The target was the small ribosomal subunit protein uS10 from Mycoplasma, and the binder was a nanobody; residues in both are numbered sequentially along the chains shown here.

Target sequence: MAKVTIKVKAFEASLVDAAALKIVETAKAAGAKVSGPVPLPTKREVFTVLKSVHVNKKSREQFEIRTNKRLIKLAEVSAELMDKLQRLNLPSGVKVEVINK

Starting nanobody sequence: EVQLQASGGGFVQPGGSLRLSCAASGATSGFTIMGWFRQAPGKEREFVSAISVSDGDRHYYADSVKGRFTISRDNSKNTVYLQMNSLRAEDTATYYCAWLKVDPSGDSYLYWGQGTQVTVSS

Every structure and every outcome described below was computed by a model that predicts structures; none was measured at the bench.

The first round tested the mutation S108R in the third complementarity-determining loop (CDR3) of the nanobody. In the starting design, Ser108 lay alongside a strand of the target. Its backbone hydrogen-bonded to the target's Lys28 and to the backbone of Val34, while its small side chain rested against Val34 and formed a hydrogen bond to the backbone of Gly36. Our model suggested that S108R severely hindered recognition of the target. No reliable placement was found for the variant, so the contacts of Arg108 could not be described. A likely reason is size: a long, charged arginine had to occupy a place where a very small side chain had been held close to the target. The mutation was dropped, and the starting design remained the running best.

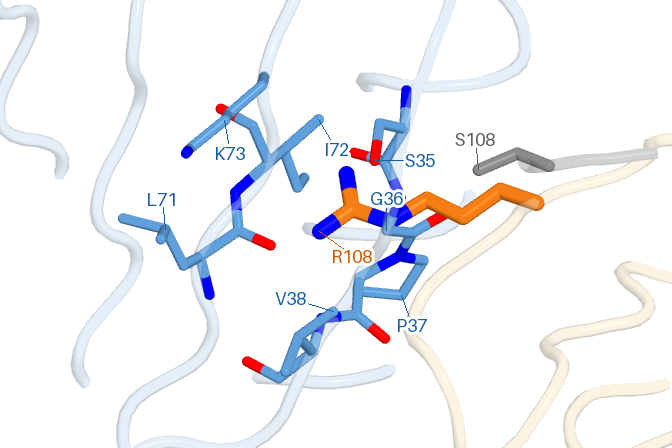
Close-up of S108R, with the variant laid onto the earlier design's pose, the old side chain in gray, the new one in orange and the target's Ser35, Gly36, Pro37, Val38, Leu71, Ile72 and Lys73 in blue. Only one of the repeated predictions is pictured each time, with dashes for its possible hydrogen bonds; only those that persist from model to model count as bonds in the text.

The next round turned to the neighboring CDR3 position with Y109K. Tyr109 had made only slight contact with the target's Lys28, despite its large aromatic ring. Once Y109K was in the sequence, affinity was predicted to be much higher than that of the running best. The contacts did not explain so large a gain. Lys109 met the target's Lys28 as lightly as the tyrosine had, and two lysines, both positively charged, would not be expected to attract each other. The one new contact lay elsewhere, where the binder's Val102 came to rest against the target's Pro37. The mutation was kept, and the design carrying Lys109 became the running best.

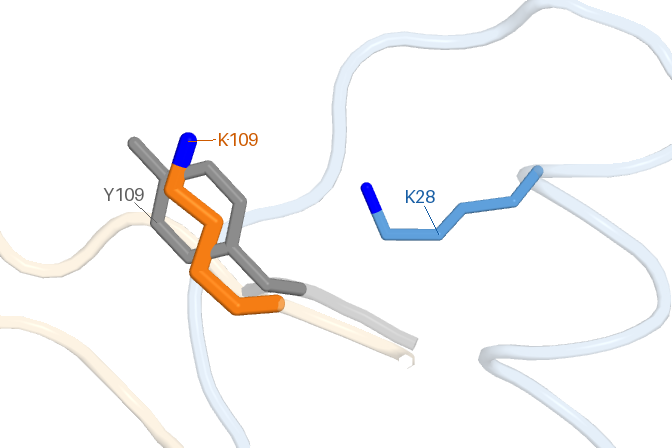
Close-up of Y109K, showing the old and new side chains with the target's Lys28.

The mutation D55S followed, in the second loop (CDR2). Asp55 lay near the start of a target helix, where it grazed Ala13 and had no charged partner on the target. On the matter of D55S, binding was predicted to improve, by a plain margin. Ser55 settled against the target's Ser14, and Phe31 in the first loop (CDR1) gained contacts with the target's Pro39 and Arg70. A plausible reading is that a small, neutral, polar side chain suited this spot better than an unpaired negative charge. The mutation was carried forward alongside Lys109.

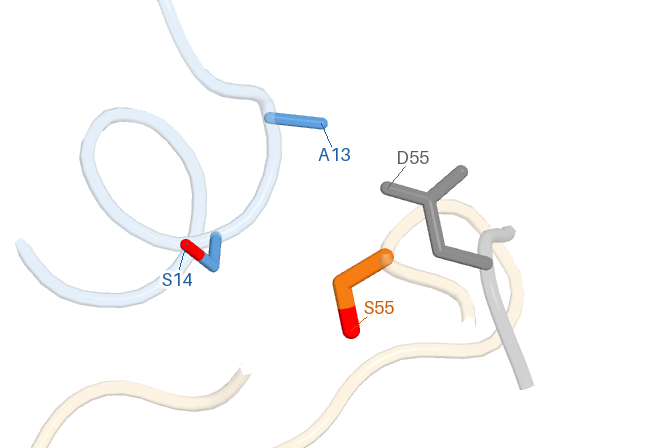
Close-up of D55S, showing the old and new side chains with the target's Ala13 and Ser14.

In CDR1, G35A was then tried on the improved design. Gly35 has no side chain, and it came only just within reach of the target's Leu21. Binding was evaluated for G35A, which was predicted to hurt it badly. The model could not settle on a trustworthy arrangement of the two proteins, leaving no new contacts to compare. Alanine adds just one methyl group, so the result hints that there was little spare room at this position, although without a dependable structure this remains a guess. Gly35 was retained, and the running best did not change.

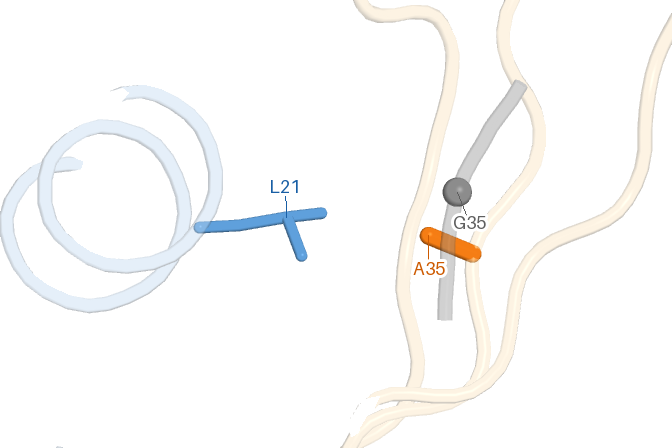
Close-up of G35A, showing the position before and after the mutation with the target's Leu21.

Two positions earlier in the same loop, the mutation I33W was examined. Ile33 lay against the target's Asp17 and Leu21, two residues on the helix that the nanobody covered. Our model suggested that I33W strongly hindered recognition of the target. Once again the predicted complex was too uncertain for its contacts to be read. Tryptophan is apolar enough for such a site but much larger than isoleucine, so crowding against the helix is the likeliest explanation. The mutation was rejected and Ile33 stayed.

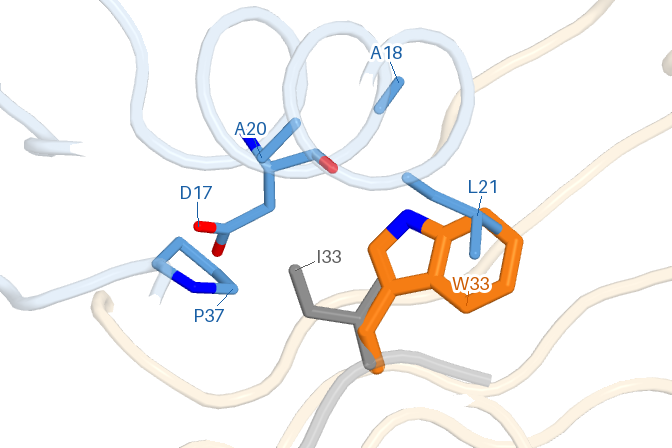
Close-up of I33W, with the variant laid onto the earlier design's pose and the target's Asp17, Ala18, Ala20, Leu21 and Pro37 shown.

The following round returned to CDR3 with V102T. Val102 rested against the target's Gly36 and Pro37, an apolar side chain beside a stretch of exposed backbone. Once V102T was in the sequence, affinity was predicted to be higher, again by a plain margin. The side chain of Thr102 formed hydrogen bonds to the backbone of both Gly36 and Pro37 while still lying against Gly36. Threonine is close to valine in size but carries a hydroxyl group, which probably let it satisfy polar backbone that valine could only cover. The gain came even though Ser54, in CDR2, lost its hydrogen bonds to the target's Asp17 and Arg70. The mutation was accepted, so the running best now carried Lys109, Ser55 and Thr102.

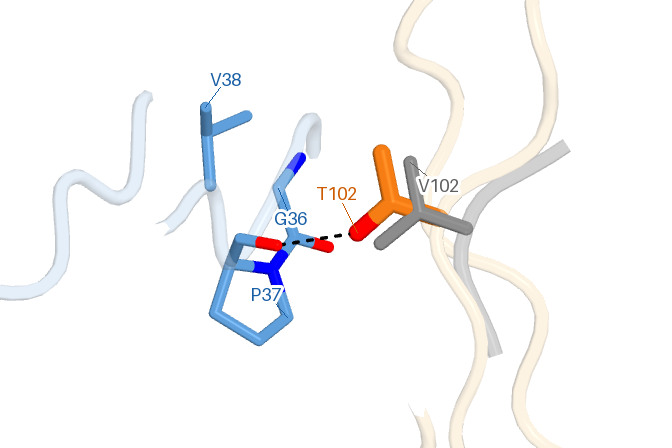
Close-up of V102T, showing the old and new side chains with the target's Gly36, Pro37 and Val38.

Ser54 itself was changed next, by the mutation S54V. In the running best this CDR2 residue skimmed the target's Ala13, Asp17 and Arg70 without a firm contact to any of them. On the matter of S54V, binding was predicted to be essentially unaffected. Val54 skimmed the same three residues just as lightly. With so little contact on either side of the change, exchanging a polar side chain for an apolar one probably had little to act on. The mutation was not adopted, and Ser54 remained.

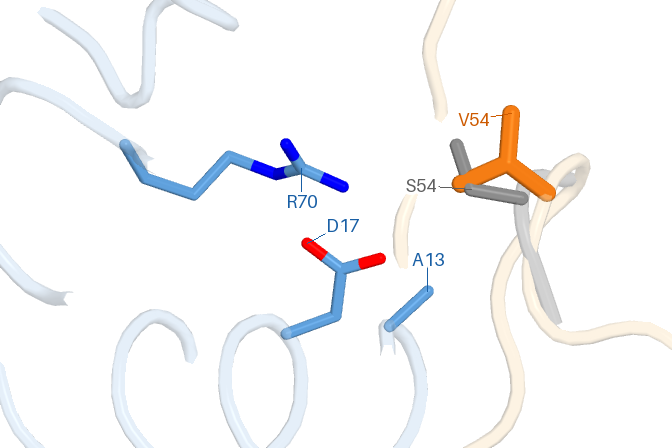
Close-up of S54V, showing the old and new side chains with the target's Ala13, Asp17 and Arg70.

The round after that tested R58W, at the end of CDR2. Arg58 formed a salt bridge with the target's Glu12, pairing opposite charges at the edge of the interface. Binding was evaluated for R58W, which was predicted to hurt it severely. Trp58 gave up the salt bridge and lay against the target's Ser14 instead. The disturbance spread further: Phe31 lost its contacts with Pro39 and Arg70, and the binder's Ala50 lost its contact with the target's Ala18. The bulk of the tryptophan may have pushed the nanobody out of its earlier fit, though the model does not separate that effect from the lost charge pair. Arg58 was kept in the running best.

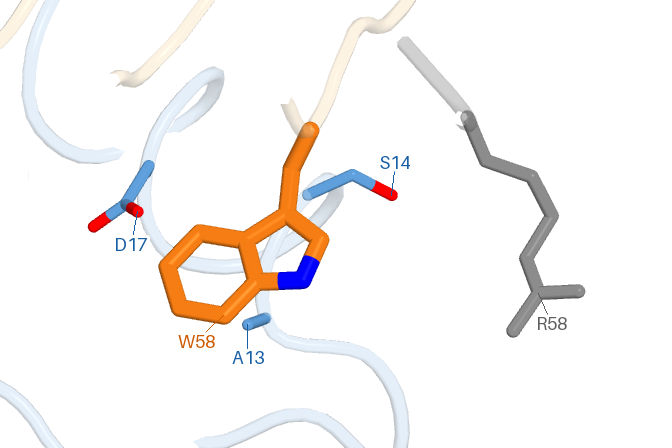
Close-up of R58W, with the old binder laid onto the new pose and the target's Ala13, Ser14 and Asp17 shown.

Attention then moved to CDR1 and the mutation F31Y, which adds a single hydroxyl group to an aromatic ring. Phe31 lay against the target's Asp17, Pro39 and Arg70. Our model suggested that F31Y did not appreciably affect recognition of the target. Tyr31 kept all of those contacts, added one with Pro37, and formed hydrogen bonds to Asp17 and Arg70. On paper this was a richer set of interactions, and the contacts do not show why it brought no benefit. One possibility is that the new bonds merely repaid the cost of taking polar groups out of water. Phe31 was left in place.

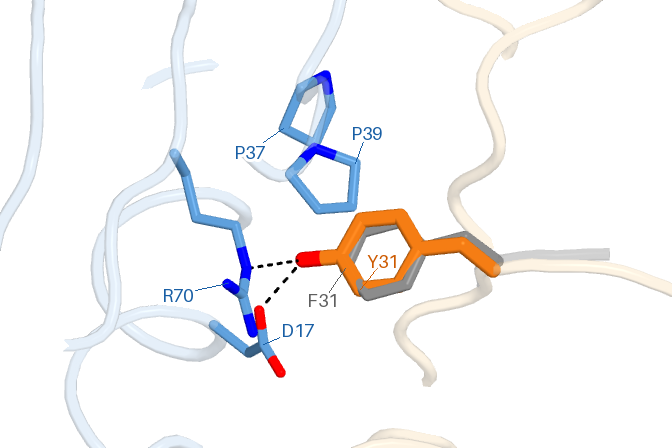
Close-up of F31Y, showing the old and new side chains with the target's Asp17, Pro37, Pro39 and Arg70.

In CDR2, S52P was the next mutation. Ser52 both hydrogen-bonded to the target's Asp17 and lay against it. Once S52P was in the sequence, affinity was predicted to be far lower. Pro52 no longer touched Asp17 and rested against Ser14. The proline side chain has no polar group with which to replace the serine's hydrogen bond, and that loss probably contributed to the decline. The mutation was discarded.

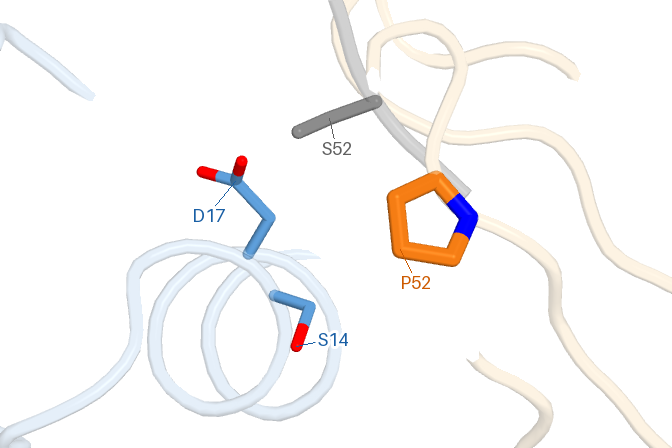
Close-up of S52P, showing the old and new side chains with the target's Ser14 and Asp17.

The same position was revisited with S52N, starting again from Ser52 and its hydrogen bond to the target's Asp17. Asparagine is also polar, but larger. On the matter of S52N, binding was predicted to suffer greatly. Yet Asn52 kept both the hydrogen bond and the close contact with Asp17, so holding on to that bond was evidently not enough. The losses appeared around it: Phe31 no longer met Pro39 or Arg70, and Arg58 gave up its salt bridge with Glu12 and lay against Ala13. The extra size of asparagine may have shifted the loop, an explanation that could also apply in part to proline. Ser52 was retained.

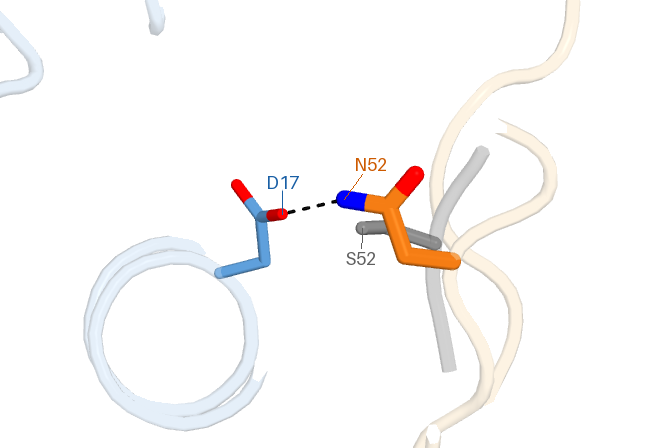
Close-up of S52N, showing the old and new side chains with the target's Asp17.

Position 54 also came up a second time, now with S54A. Ser54 still did no more than skim the target's Ala13, Asp17 and Arg70. Binding was evaluated for S54A, which was predicted neither to help nor to hurt it to any clear degree. Ala54 kept the same faint contacts. Like valine before it, alanine removed the hydroxyl group without a noticeable penalty, which suggests that this group contributed little in the running best. The sequence was left as it was.

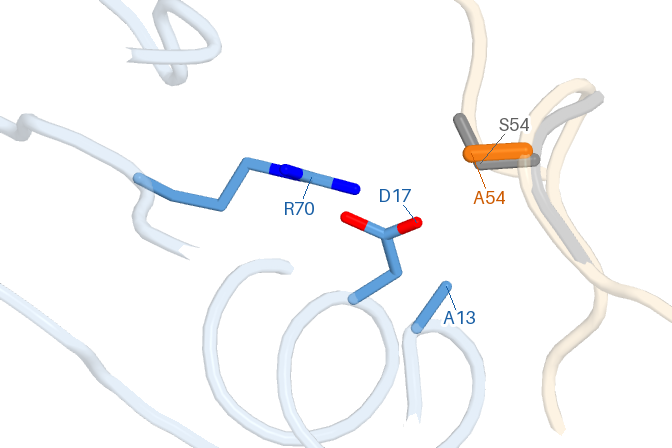
Close-up of S54A, showing the old and new side chains with the target's Ala13, Asp17 and Arg70.

Near the end of CDR3, the mutation L110W was tried. Leu110 lay against the target's Glu25 and Lys28, covering the parts of these helix residues closest to it. Our model suggested that L110W greatly hindered recognition of the target. No dependable pose emerged, so it is unknown what Trp110 would have touched. The most economical inference is that the space filled by leucine could not take a side chain as large as tryptophan. Leu110 stayed in the running best.

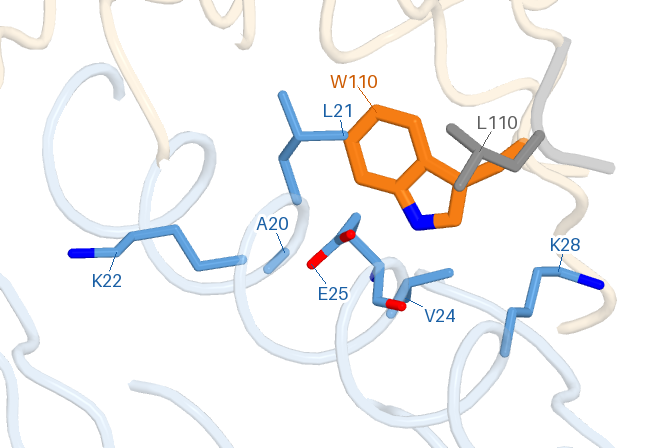
Close-up of L110W, with the variant laid onto the earlier design's pose and the target's Ala20, Leu21, Lys22, Val24, Glu25 and Lys28 shown.

A reversal of charge came next, with D107R in CDR3. Asp107 made only marginal contact with the target's Val34. Once D107R was in the sequence, affinity was predicted to be about the same. Arg107 brushed Val34 and also Ser35, but gained no firm contact. Neither residue carries a charge on its side chain, which may be why swapping a negative group for a positive one mattered so little. The mutation was not carried forward.

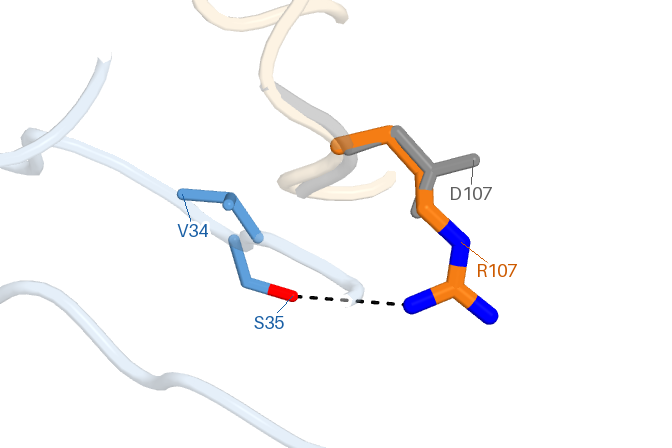
Close-up of D107R, showing the old and new side chains with the target's Val34 and Ser35.

The mutation L100I made a subtler change, also in CDR3, by exchanging one apolar side chain for another of the same size but different shape. Leu100 rested against the target's Leu21, Val24 and Pro37. On the matter of L100I, binding was predicted to suffer, plainly though not drastically. Ile100 touched the same three residues, so the direct contacts alone do not account for the decline. Around it, Phe31 and Ile33 gained contacts with Pro37, and the backbone of Gly106 gained a hydrogen bond to Ser35. Against that, Thr102 no longer lay against Gly36, and Ser108 moved away from Val34 and Ser35. Isoleucine branches closer to the backbone than leucine does, and this difference in shape may have unsettled the rest of the loop. Leu100 was kept.

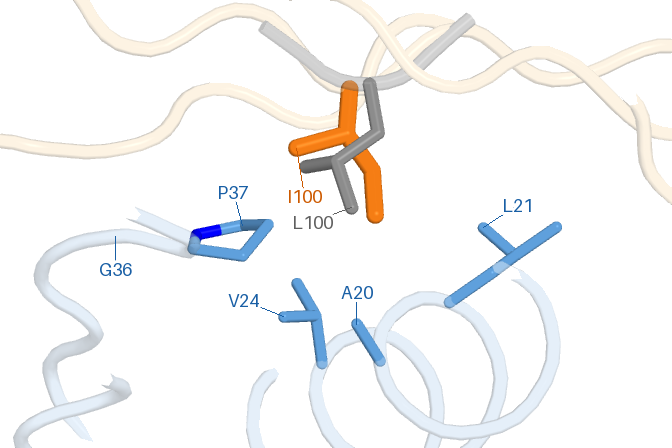
Close-up of L100I, showing the old and new side chains with the target's Ala20, Leu21, Val24, Gly36 and Pro37.

Position 58 was then tested again, with R58Q. The starting point was once more Arg58 and its salt bridge with the target's Glu12. Binding was evaluated for R58Q, which was predicted to leave it about the same. Gln58 lost the salt bridge and made only faint contact with Ser14. The charge pair therefore seems to have been worth little overall, which makes bulk the better explanation for the harm predicted with tryptophan at this position. Arg58 remained in the running best.

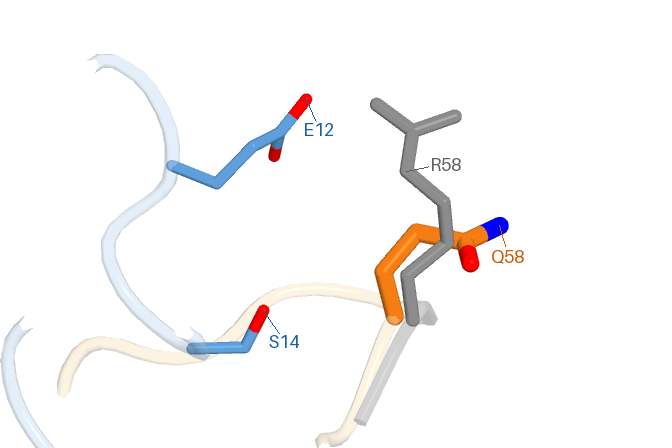
Close-up of R58Q, showing the old and new side chains with the target's Glu12 and Ser14.

With that round the series ended. The best design was the one that combined Y109K, D55S and V102T, and it was predicted to bind far better than the starting nanobody.

Best nanobody sequence: EVQLQASGGGFVQPGGSLRLSCAASGATSGFTIMGWFRQAPGKEREFVSAISVSSGDRHYYADSVKGRFTISRDNSKNTVYLQMNSLRAEDTATYYCAWLKTDPSGDSKLYWGQGTQVTVSS

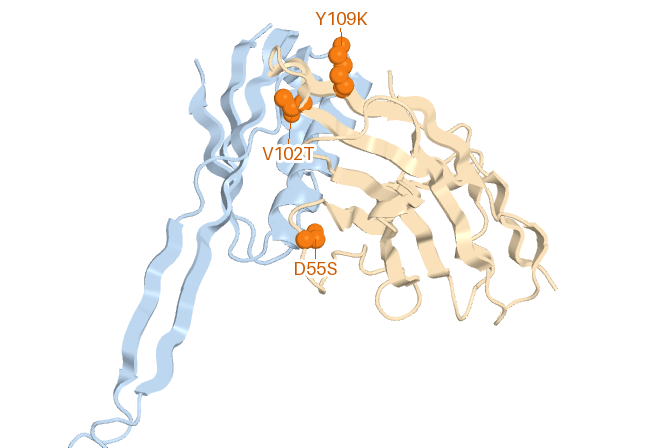
The whole final complex, with the target in pale blue, the binder in pale orange and the side chains that differ from the start shown as orange spheres.

Taken together, the predictions favor a binder that fits closely over the target's helix around Asp17, Leu21, Glu25 and Lys28 and also pairs with the strand and loop from Val34 to Pro37. Against the helix, positions 33, 100 and 110 call for apolar side chains of moderate size. Isoleucine served at 33 and leucine at 100 and 110; tryptophan was strongly disfavored at 33 and 110, and even isoleucine was worse at 100. Position 52 favors serine, which is small and can hydrogen-bond to Asp17, since neither proline nor the larger asparagine was tolerated. Position 35 favors glycine.

Along the strand and loop, position 108 favors a small serine over arginine, and position 102 favors threonine, whose side chain can reach the backbone of Gly36 and Pro37. Serine was preferred to aspartate at position 55, and lysine to tyrosine at 109, though the contacts leave the second preference unexplained. Positions 54 and 107 had little influence in the changes tried, position 31 accepted either phenylalanine or tyrosine, and position 58 accepted arginine or glutamine but not tryptophan. The framework residues Phe37, Arg45, Phe47, Tyr60 and Trp112 also touched the target, with Arg45 forming a salt bridge to Glu25, but none was varied, so their importance remains untested. Above all, the predictions advise against forcing bulk into the closely fitted center of this interface, and against assuming that an added contact will bring a gain.